User: The target is DUF3168 domain-containing protein from Sphingobium, and the binder is a 70-residue minibinder.
Target sequence: MDSAFYSALKSFTGSAKVYPVLAPDDAVAPMVVYQRTSTQRDLTIDGLSGLVSASYRIDIYATSLKAAQSLSDTVVIGLSQHKEAPINYITIDNEFDGSDLSGDPKLFRMIVEVTAHFNL
Starting binder sequence: QSIGDWNEEEFDDYHRYLYQAYQRELDEVEALGSLSEKQKEFLRDFAKEPYDLKVDALNRARRRARRRRQ

Modelled complex:
Amino acid sequence: MDSAFYSALKSFTGSAKVYPVLAPDDAVAPMVVYQRTSTQRDLTIDGLSGLVSASYRIDIYATSLKAAQSLSDTVVIGLSQHKEAPINYITIDNEFDGSDLSGDPKLFRMIVEVTAHFNL
Amino acid sequence: QSIGDWNEEEFDDYHRYLYQAYQRELDEVEALGSLSEKQKEFLRDFAKEPYDLKVDALNRARRRARRRRQ
């Protein structure tokens, strides 16, 4: 259930607003947008495996590169250490600067890709 | 084409895509013969949540596009 992932993510984002999938028109930085990008179910191994995983993309926006990087670092550290049921553990798959500076005002963006692992 | 430029048919087509993908996921869960009813319920909820969130986001984008066309 995405509410478990939302709660984990929200606990590491401080005062930044966290939005699933799409931020509202009036959203302001700092903000975090996340979405589930894939699901994998490994339920065929001897009937003993109840492994389910979900991959997420997390876009972290801020008005300076340093602020985006700092928030991203906090999120990565927090998620990588999060082991609260129903989430067994989270792997950090990728982190990179995905800033789109065509806007006014310009927003810096760090992109973090993670996989959350659940036991059934 | 950016979602902000979609017409109503494009929104309807994408909602149908999301619904069909969600229904296929539910069919896969029901076909799993070795799972308890509690495990199936977890997997049904797990499949439903991203569908609901994506539909909610799609509806927000649809309202935004309608306002732009006025």
Every structure and every binding effect discussed here is computed, not measured.

User: The starting design is the current lead. Gain, loss or no change from F46W/L53I/R67A, all on the binder's second helix?

Advisor: Loss, and a large one by prediction; the starting design stays the lead. In it, F46 packs on the target's R36, T39, V52, A54 and F118, and its backbone hydrogen-bonds to R36. L53 packs on the target's P20, and R67 forms a salt bridge with the target's D25. The mutant has no reliable predicted arrangement, so its new contacts can't be read. R67A removes a charge that suits D25, but the three substitutions can't be separated.

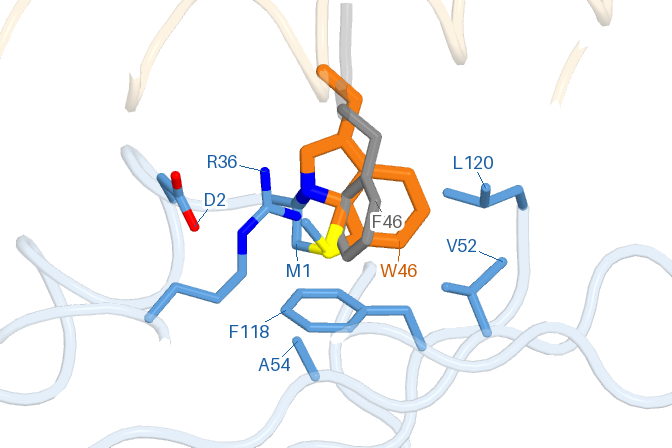
Close-up of F46W, with the old side chain gray, the new one orange and the target's M1, D2, R36, V52, A54, F118 and L120 blue. Each close-up shows one of several predicted models, with close polar atoms joined by dashes; the description keeps to bonds found in a majority of the models.

User: Would E25R/F42Y/F46Y be considered an affinity-maturing change? E25 is on the first helix, the other two on the second.

Advisor: No, it is predicted to erode affinity badly, and the lead is unchanged. E25 forms a salt bridge with the target's R41, F42 packs on the target's F118 and L120, and F46 fills the same pocket as before. E25R sets positive against positive, and each tyrosine adds a polar hydroxyl to a largely nonpolar patch. Any of these could hurt, but the model doesn't settle on a pose that would show which does.

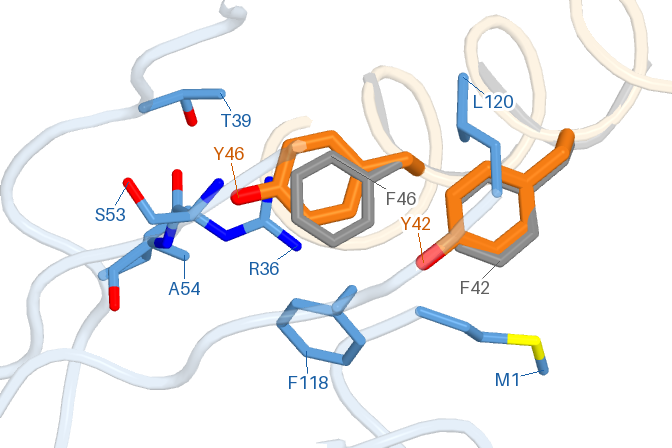
F42Y and F46Y laid onto the earlier design's pose, near the target's M1, R36, T39, S53, A54, F118 and L120.

User: Would you expect E25S/F46W/E49W to loosen this binder's hold on the target?

Advisor: Yes, the predicted hold loosens greatly, so the starting design remains the lead. E25 again gives up its salt bridge with the target's R41, this time for a small neutral serine. E49, on the second helix, packs on the target's M1 and D2 and hydrogen-bonds to the backbone of D2 and S3, although its negative charge lies close to D2's. Tryptophan ends that like-charge contact but can't replace a carboxylate's hydrogen bonds. With F46W present too, the blame stays shared.

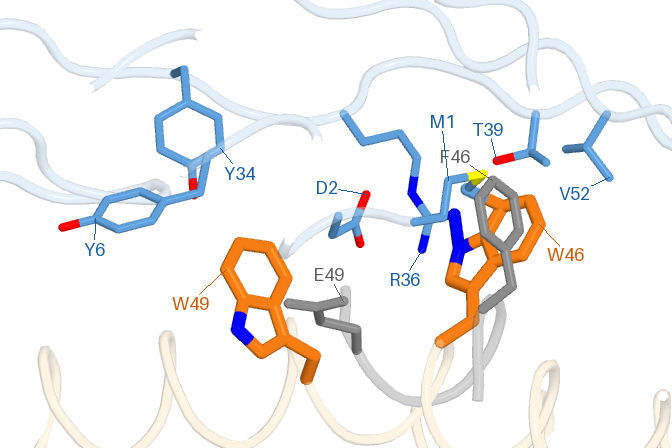
Close-up of F46W and E49W, with the target's M1, D2, Y6, Y34, R36, T39 and V52.

User: Gain, loss or no change from S34L/R60M? S34 is in the loop between the helices, and R60 is far along the second helix.

Advisor: Gain, by prediction, and this mutant becomes the current lead. S34 has no steady contact with the target, whereas L34 packs on the target's D46. R60 hydrogen-bonds to the backbone of the target's L22; M60 gives that up and packs on L22 and P24 instead. A flexible nonpolar side chain plausibly suits those two nonpolar residues, but the two substitutions arrive together, so neither can claim the gain.

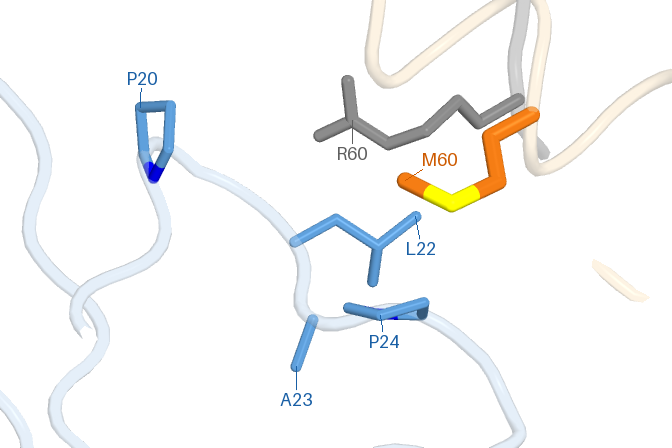
Close-up of R60M, with the target's P20, L22, A23 and P24.

User: On that lead, would R64Q be considered an affinity-maturing change? It sits one turn beyond M60.

Advisor: Yes, it is predicted to mature affinity, and it is carried forward. R64 packs on the target's L22 and D25, hydrogen-bonds to the backbone of A23 and forms a salt bridge with D25. Q64 loses the salt bridge but packs on D25 and hydrogen-bonds to both its side chain and its backbone. A neutral polar side chain can evidently still serve an acidic partner in the model, though these contacts alone don't explain why it does better.

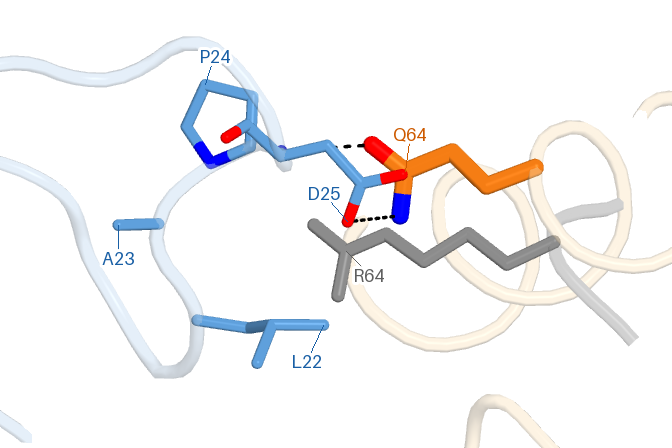
Close-up of R64Q, with the target's L22, A23, P24 and D25.

User: Would you expect P50Q to loosen this binder's hold on the target? P50 is midway along the second helix.

Advisor: Yes, it is predicted to loosen it severely, and the R64Q mutant stays the lead. P50 packs on the target's R36. This is a single substitution, so the predicted loss belongs to it alone. Glutamine trades a compact nonpolar side chain for a longer polar one, which may fit less well against R36. With no dependable pose for the mutant, that remains a guess.

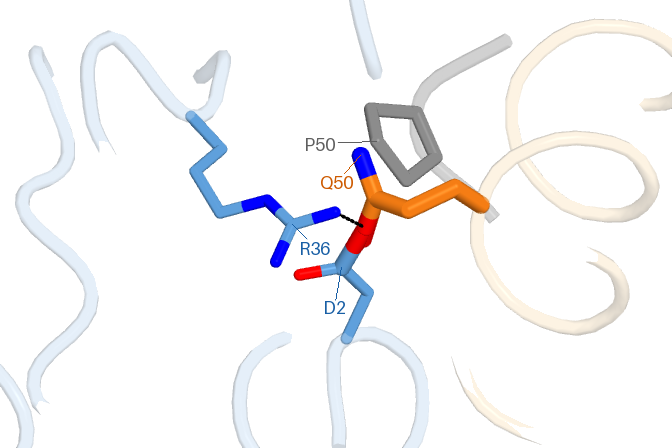
Close-up of P50Q, with the target's D2 and R36.

User: Gain, loss or no change from L35I/L43E? L35 is in the loop and L43 on the second helix.

Advisor: Loss, again large in the predictions, and the lead stands. The binder's L35 packs on the target's own L43, while the binder's L43 packs on the target's R41 and L120. Glutamate could attract R41, but it would also put a charge beside nonpolar L120, a likely cost. L35I is a milder swap between similar side chains, yet the pair is tested together and the binding pose is lost, so its share is unknown.

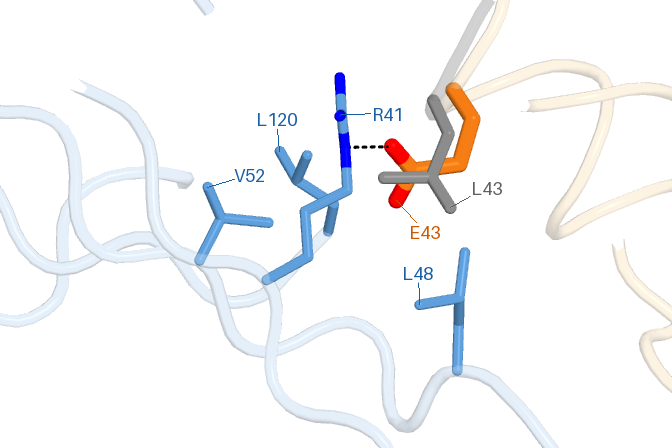
Close-up of L43E, with the target's R41, L48, V52 and L120.

User: Would D45N, on the second helix, be considered an affinity-maturing change?

Advisor: No, predicted affinity stays flat, and the substitution is not carried forward. Neither D45 nor N45 has a steady contact with the target, which fits the lack of effect. Two contacts elsewhere do disappear from the model: L35 packing on the target's L43, and E49 hydrogen-bonding to the target's S3. Since the prediction hardly moves, neither looks decisive.

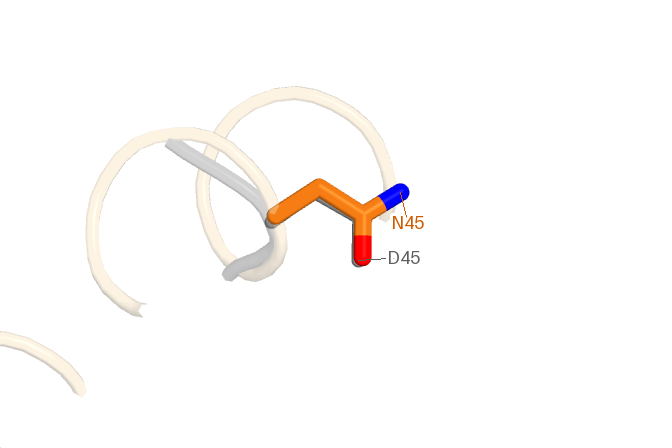
Close-up of D45N, with no target residue close enough to be drawn.

User: Would you expect F42A/E49D/M60K to loosen this binder's hold on the target?

Advisor: Yes, much looser by prediction, so the lead is kept. F42 packs on the target's F118 and L120, and alanine leaves little side chain to do so. E49 in this lead forms a salt bridge with the target's R36 and both packs on and hydrogen-bonds to S3; aspartate keeps the charge on a shorter side chain. M60K places a charge near the target's L22 and P24. All three are plausible costs, and no trustworthy complex remains to rank them.

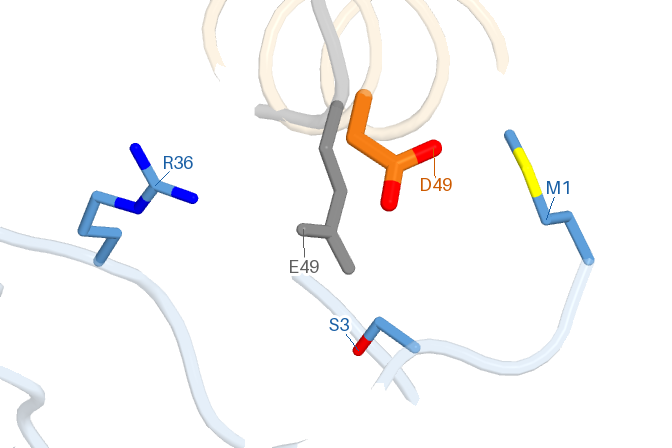
E49D laid onto the earlier design's pose, near the target's M1, S3 and R36.

User: Gain, loss or no change from P50D/A61M, both on the second helix?

Advisor: Loss, predicted to be large, with the lead unchanged. P50 packs on the target's R36, and A61 only grazes the target's L22. Aspartate's charge is opposite to R36's, yet that doesn't rescue the mutant. A61M adds bulk where contact is slight, so it may contribute as well. The interface can't be placed with any certainty, which leaves the two effects tangled.

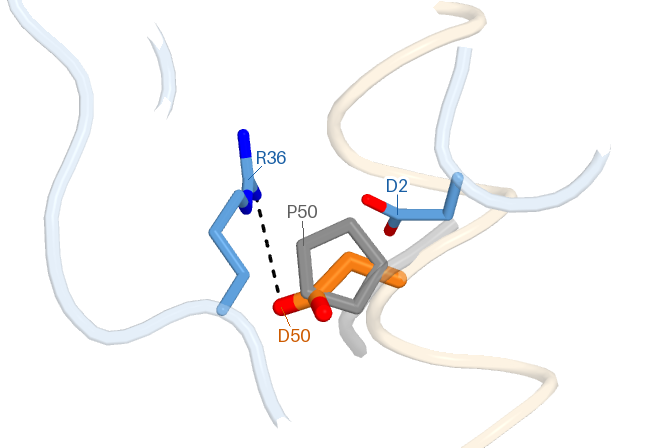
Close-up of P50D, with the target's D2 and R36.

User: Would E28D/Q39L/M60F be considered an affinity-maturing change? E28 is on the first helix, the others on the second.

Advisor: No, it is predicted to erode affinity heavily, and the lead holds. E28 forms a salt bridge with the target's R41, Q39 packs on the target's L120, and M60 packs on L22 and P24. E28D keeps the charge but shortens its reach, while M60F swaps a flexible side chain for a rigid ring. Q39L is nonpolar, like L120, so its chemistry gives no obvious objection. The model offers no firm pose to divide the loss.

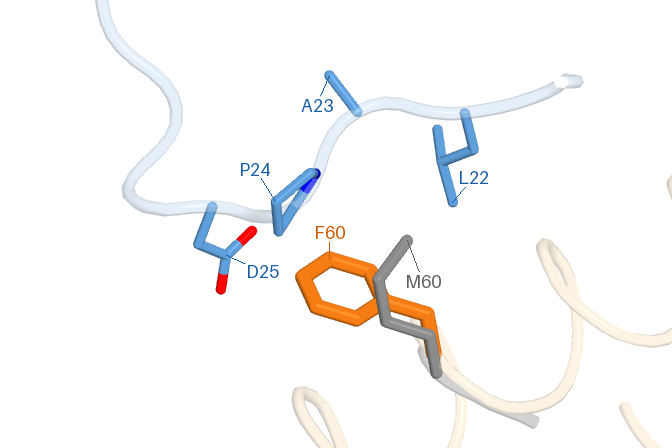
M60F laid onto the earlier design's pose, near the target's L22, A23, P24 and D25.

User: Would you expect L43W to loosen this binder's hold on the target?

Advisor: Yes, the computed hold loosens greatly, and the lead keeps L43. That leucine packs on the target's R41 and L120. Tryptophan is also largely nonpolar, so its much greater size is the likelier problem. As a single substitution it carries the whole predicted loss, although the clash, if there is one, can't be seen in an uncertain pose.

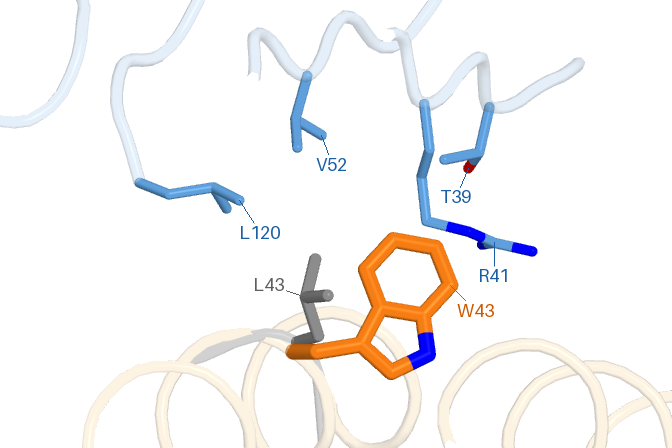
L43W laid onto the earlier design's pose, near the target's T39, R41, V52 and L120.

User: Gain, loss or no change from E10Q, on the first helix?

Advisor: No change is predicted, and the lead stays as it was. E10 has no steady contact with the target, and neither does Q10, so removing this charge has little to act on. The binder's L35 again stops packing on the target's L43, without a visible penalty.

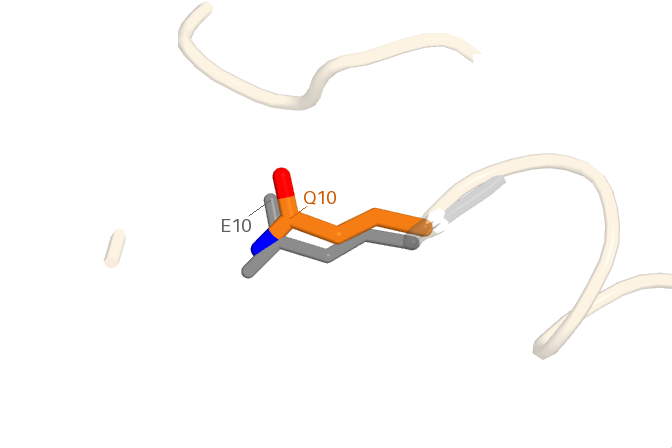
Close-up of E10Q, with no target residue close enough to be drawn.

User: Would E10Q/F42W/K54S be considered an affinity-maturing change? F42 and K54 are both on the second helix.

Advisor: Yes, it is predicted to mature affinity, and the mutant becomes the current lead. W42 keeps F42's packing on the target's F118 and L120 and adds V52, as a larger aromatic surface might. K54 packs on the target's V21, while S54 only brushes V21 and Q35. E10Q alone is flat, so the gain probably comes from F42W, K54S or the two together; the contacts favor F42W without proving it.

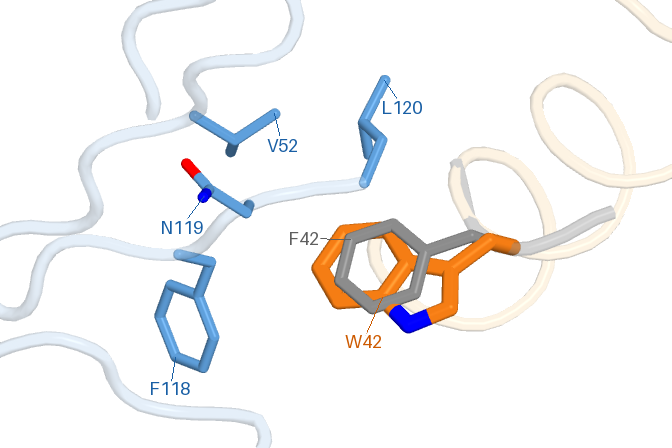
Close-up of F42W, with the target's V52, F118, N119 and L120.

User: Would you expect I3T/F46L/E49D to loosen this binder's hold on the target? I3 is in the loop at the binder's start.

Advisor: Yes, far looser in the predictions, so the lead is retained. I3 just touches the target's L22. F46 still packs on R36, T39, V52, A54 and F118, and E49 still pairs with R36 and S3. Leucine is nonpolar but lacks phenylalanine's aromatic ring, and aspartate is shorter than glutamate. Either could weaken a central contact, but no settled pose separates them.

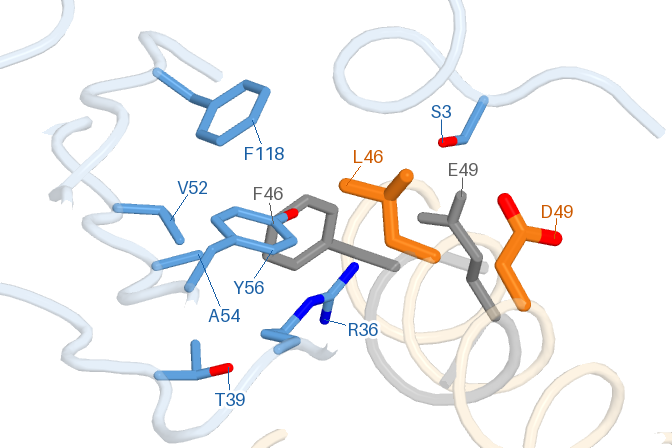
F46L and E49D laid onto the earlier design's pose, near the target's S3, R36, T39, V52, A54, Y56 and F118.

User: Gain, loss or no change from L34S/S54K/M60R?

Advisor: Loss, and a large one as predicted; the lead is unchanged. Here the new contacts can be read. R60 hydrogen-bonds to the backbone of the target's L22 but loses M60's packing on L22 and P24. K54 packs on V21, more than S54 does, and S34 touches the target as lightly as L34. Q64 also loses its hydrogen bond to D25's backbone. The lost nonpolar packing is a reasonable suspect, though the contacts don't fully explain so large a drop.

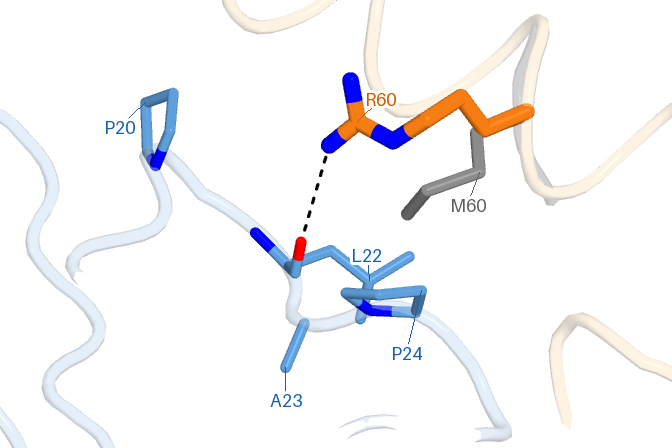
Close-up of M60R, with the target's P20, L22, A23 and P24.

User: Would E25F be considered an affinity-maturing change?

Advisor: No, it is predicted to erode affinity greatly, and it is not carried forward. E25 forms a salt bridge with the target's R41, and phenylalanine has no charge to replace it. This substitution stands alone, so the predicted loss is its own, even though the mutant's pose is too unsure to show what F25 does.

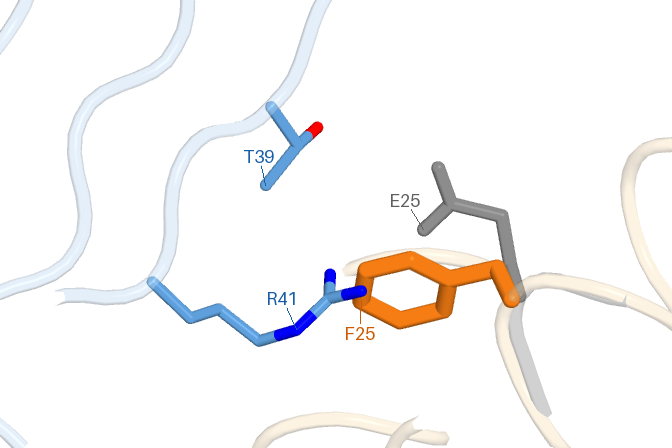
E25F laid onto the earlier design's pose, near the target's T39 and R41.

User: Which design is best overall?

Advisor: The E10Q/F42W/K54S mutant, which also carries S34L, R60M and R64Q. It is predicted to be far better than the starting design.
Final binder sequence: QSIGDWNEEQFDDYHRYLYQAYQRELDEVEALGLLSEKQKEWLRDFAKEPYDLSVDALNMARRQARRRRQ

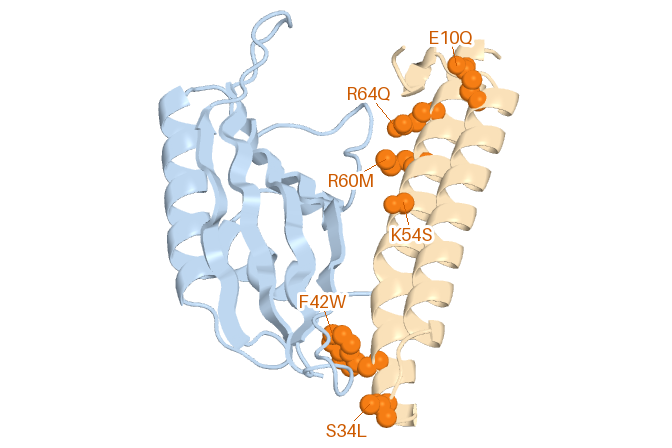
The whole final complex, with the target pale blue, the binder pale orange and the side chains that differ from the start as orange spheres.

User: What does this target want from a binder?

Advisor: The predictions favor a nonpolar core flanked by well-placed charges. At the core, keep F46 against the target's R36, T39, V52, A54 and F118: mutants with tryptophan, tyrosine or leucine there all fail, though always alongside other substitutions. Position 42 wants a large aromatic, with tryptophan the promising choice and tyrosine or alanine found only in failing mutants. Position 43 wants leucine, since tryptophan alone is heavily penalized and glutamate fails in company. Keep P50 beside the target's R36; glutamine alone is costly there.

For charge, the target's R41 calls for an acid at position 25, where losing it alone is costly, and E28 makes the same kind of contact. E49 suits R36 and S3, and the mutants that shorten or replace it do poorly, though never in isolation. Near L22 and P24, methionine at 60 looks better than lysine, arginine or phenylalanine, again with shared evidence. By D25, glutamine at 64 is favored over arginine, while R68 supplies a salt bridge in the final model.

Avoid reversing charge opposite R41, putting polar or charged groups into the nonpolar core, and assuming that bulk always helps: tryptophan may suit position 42, but not 43. Positions 10 and 45 lie away from the target, and the single substitutions tried there change little.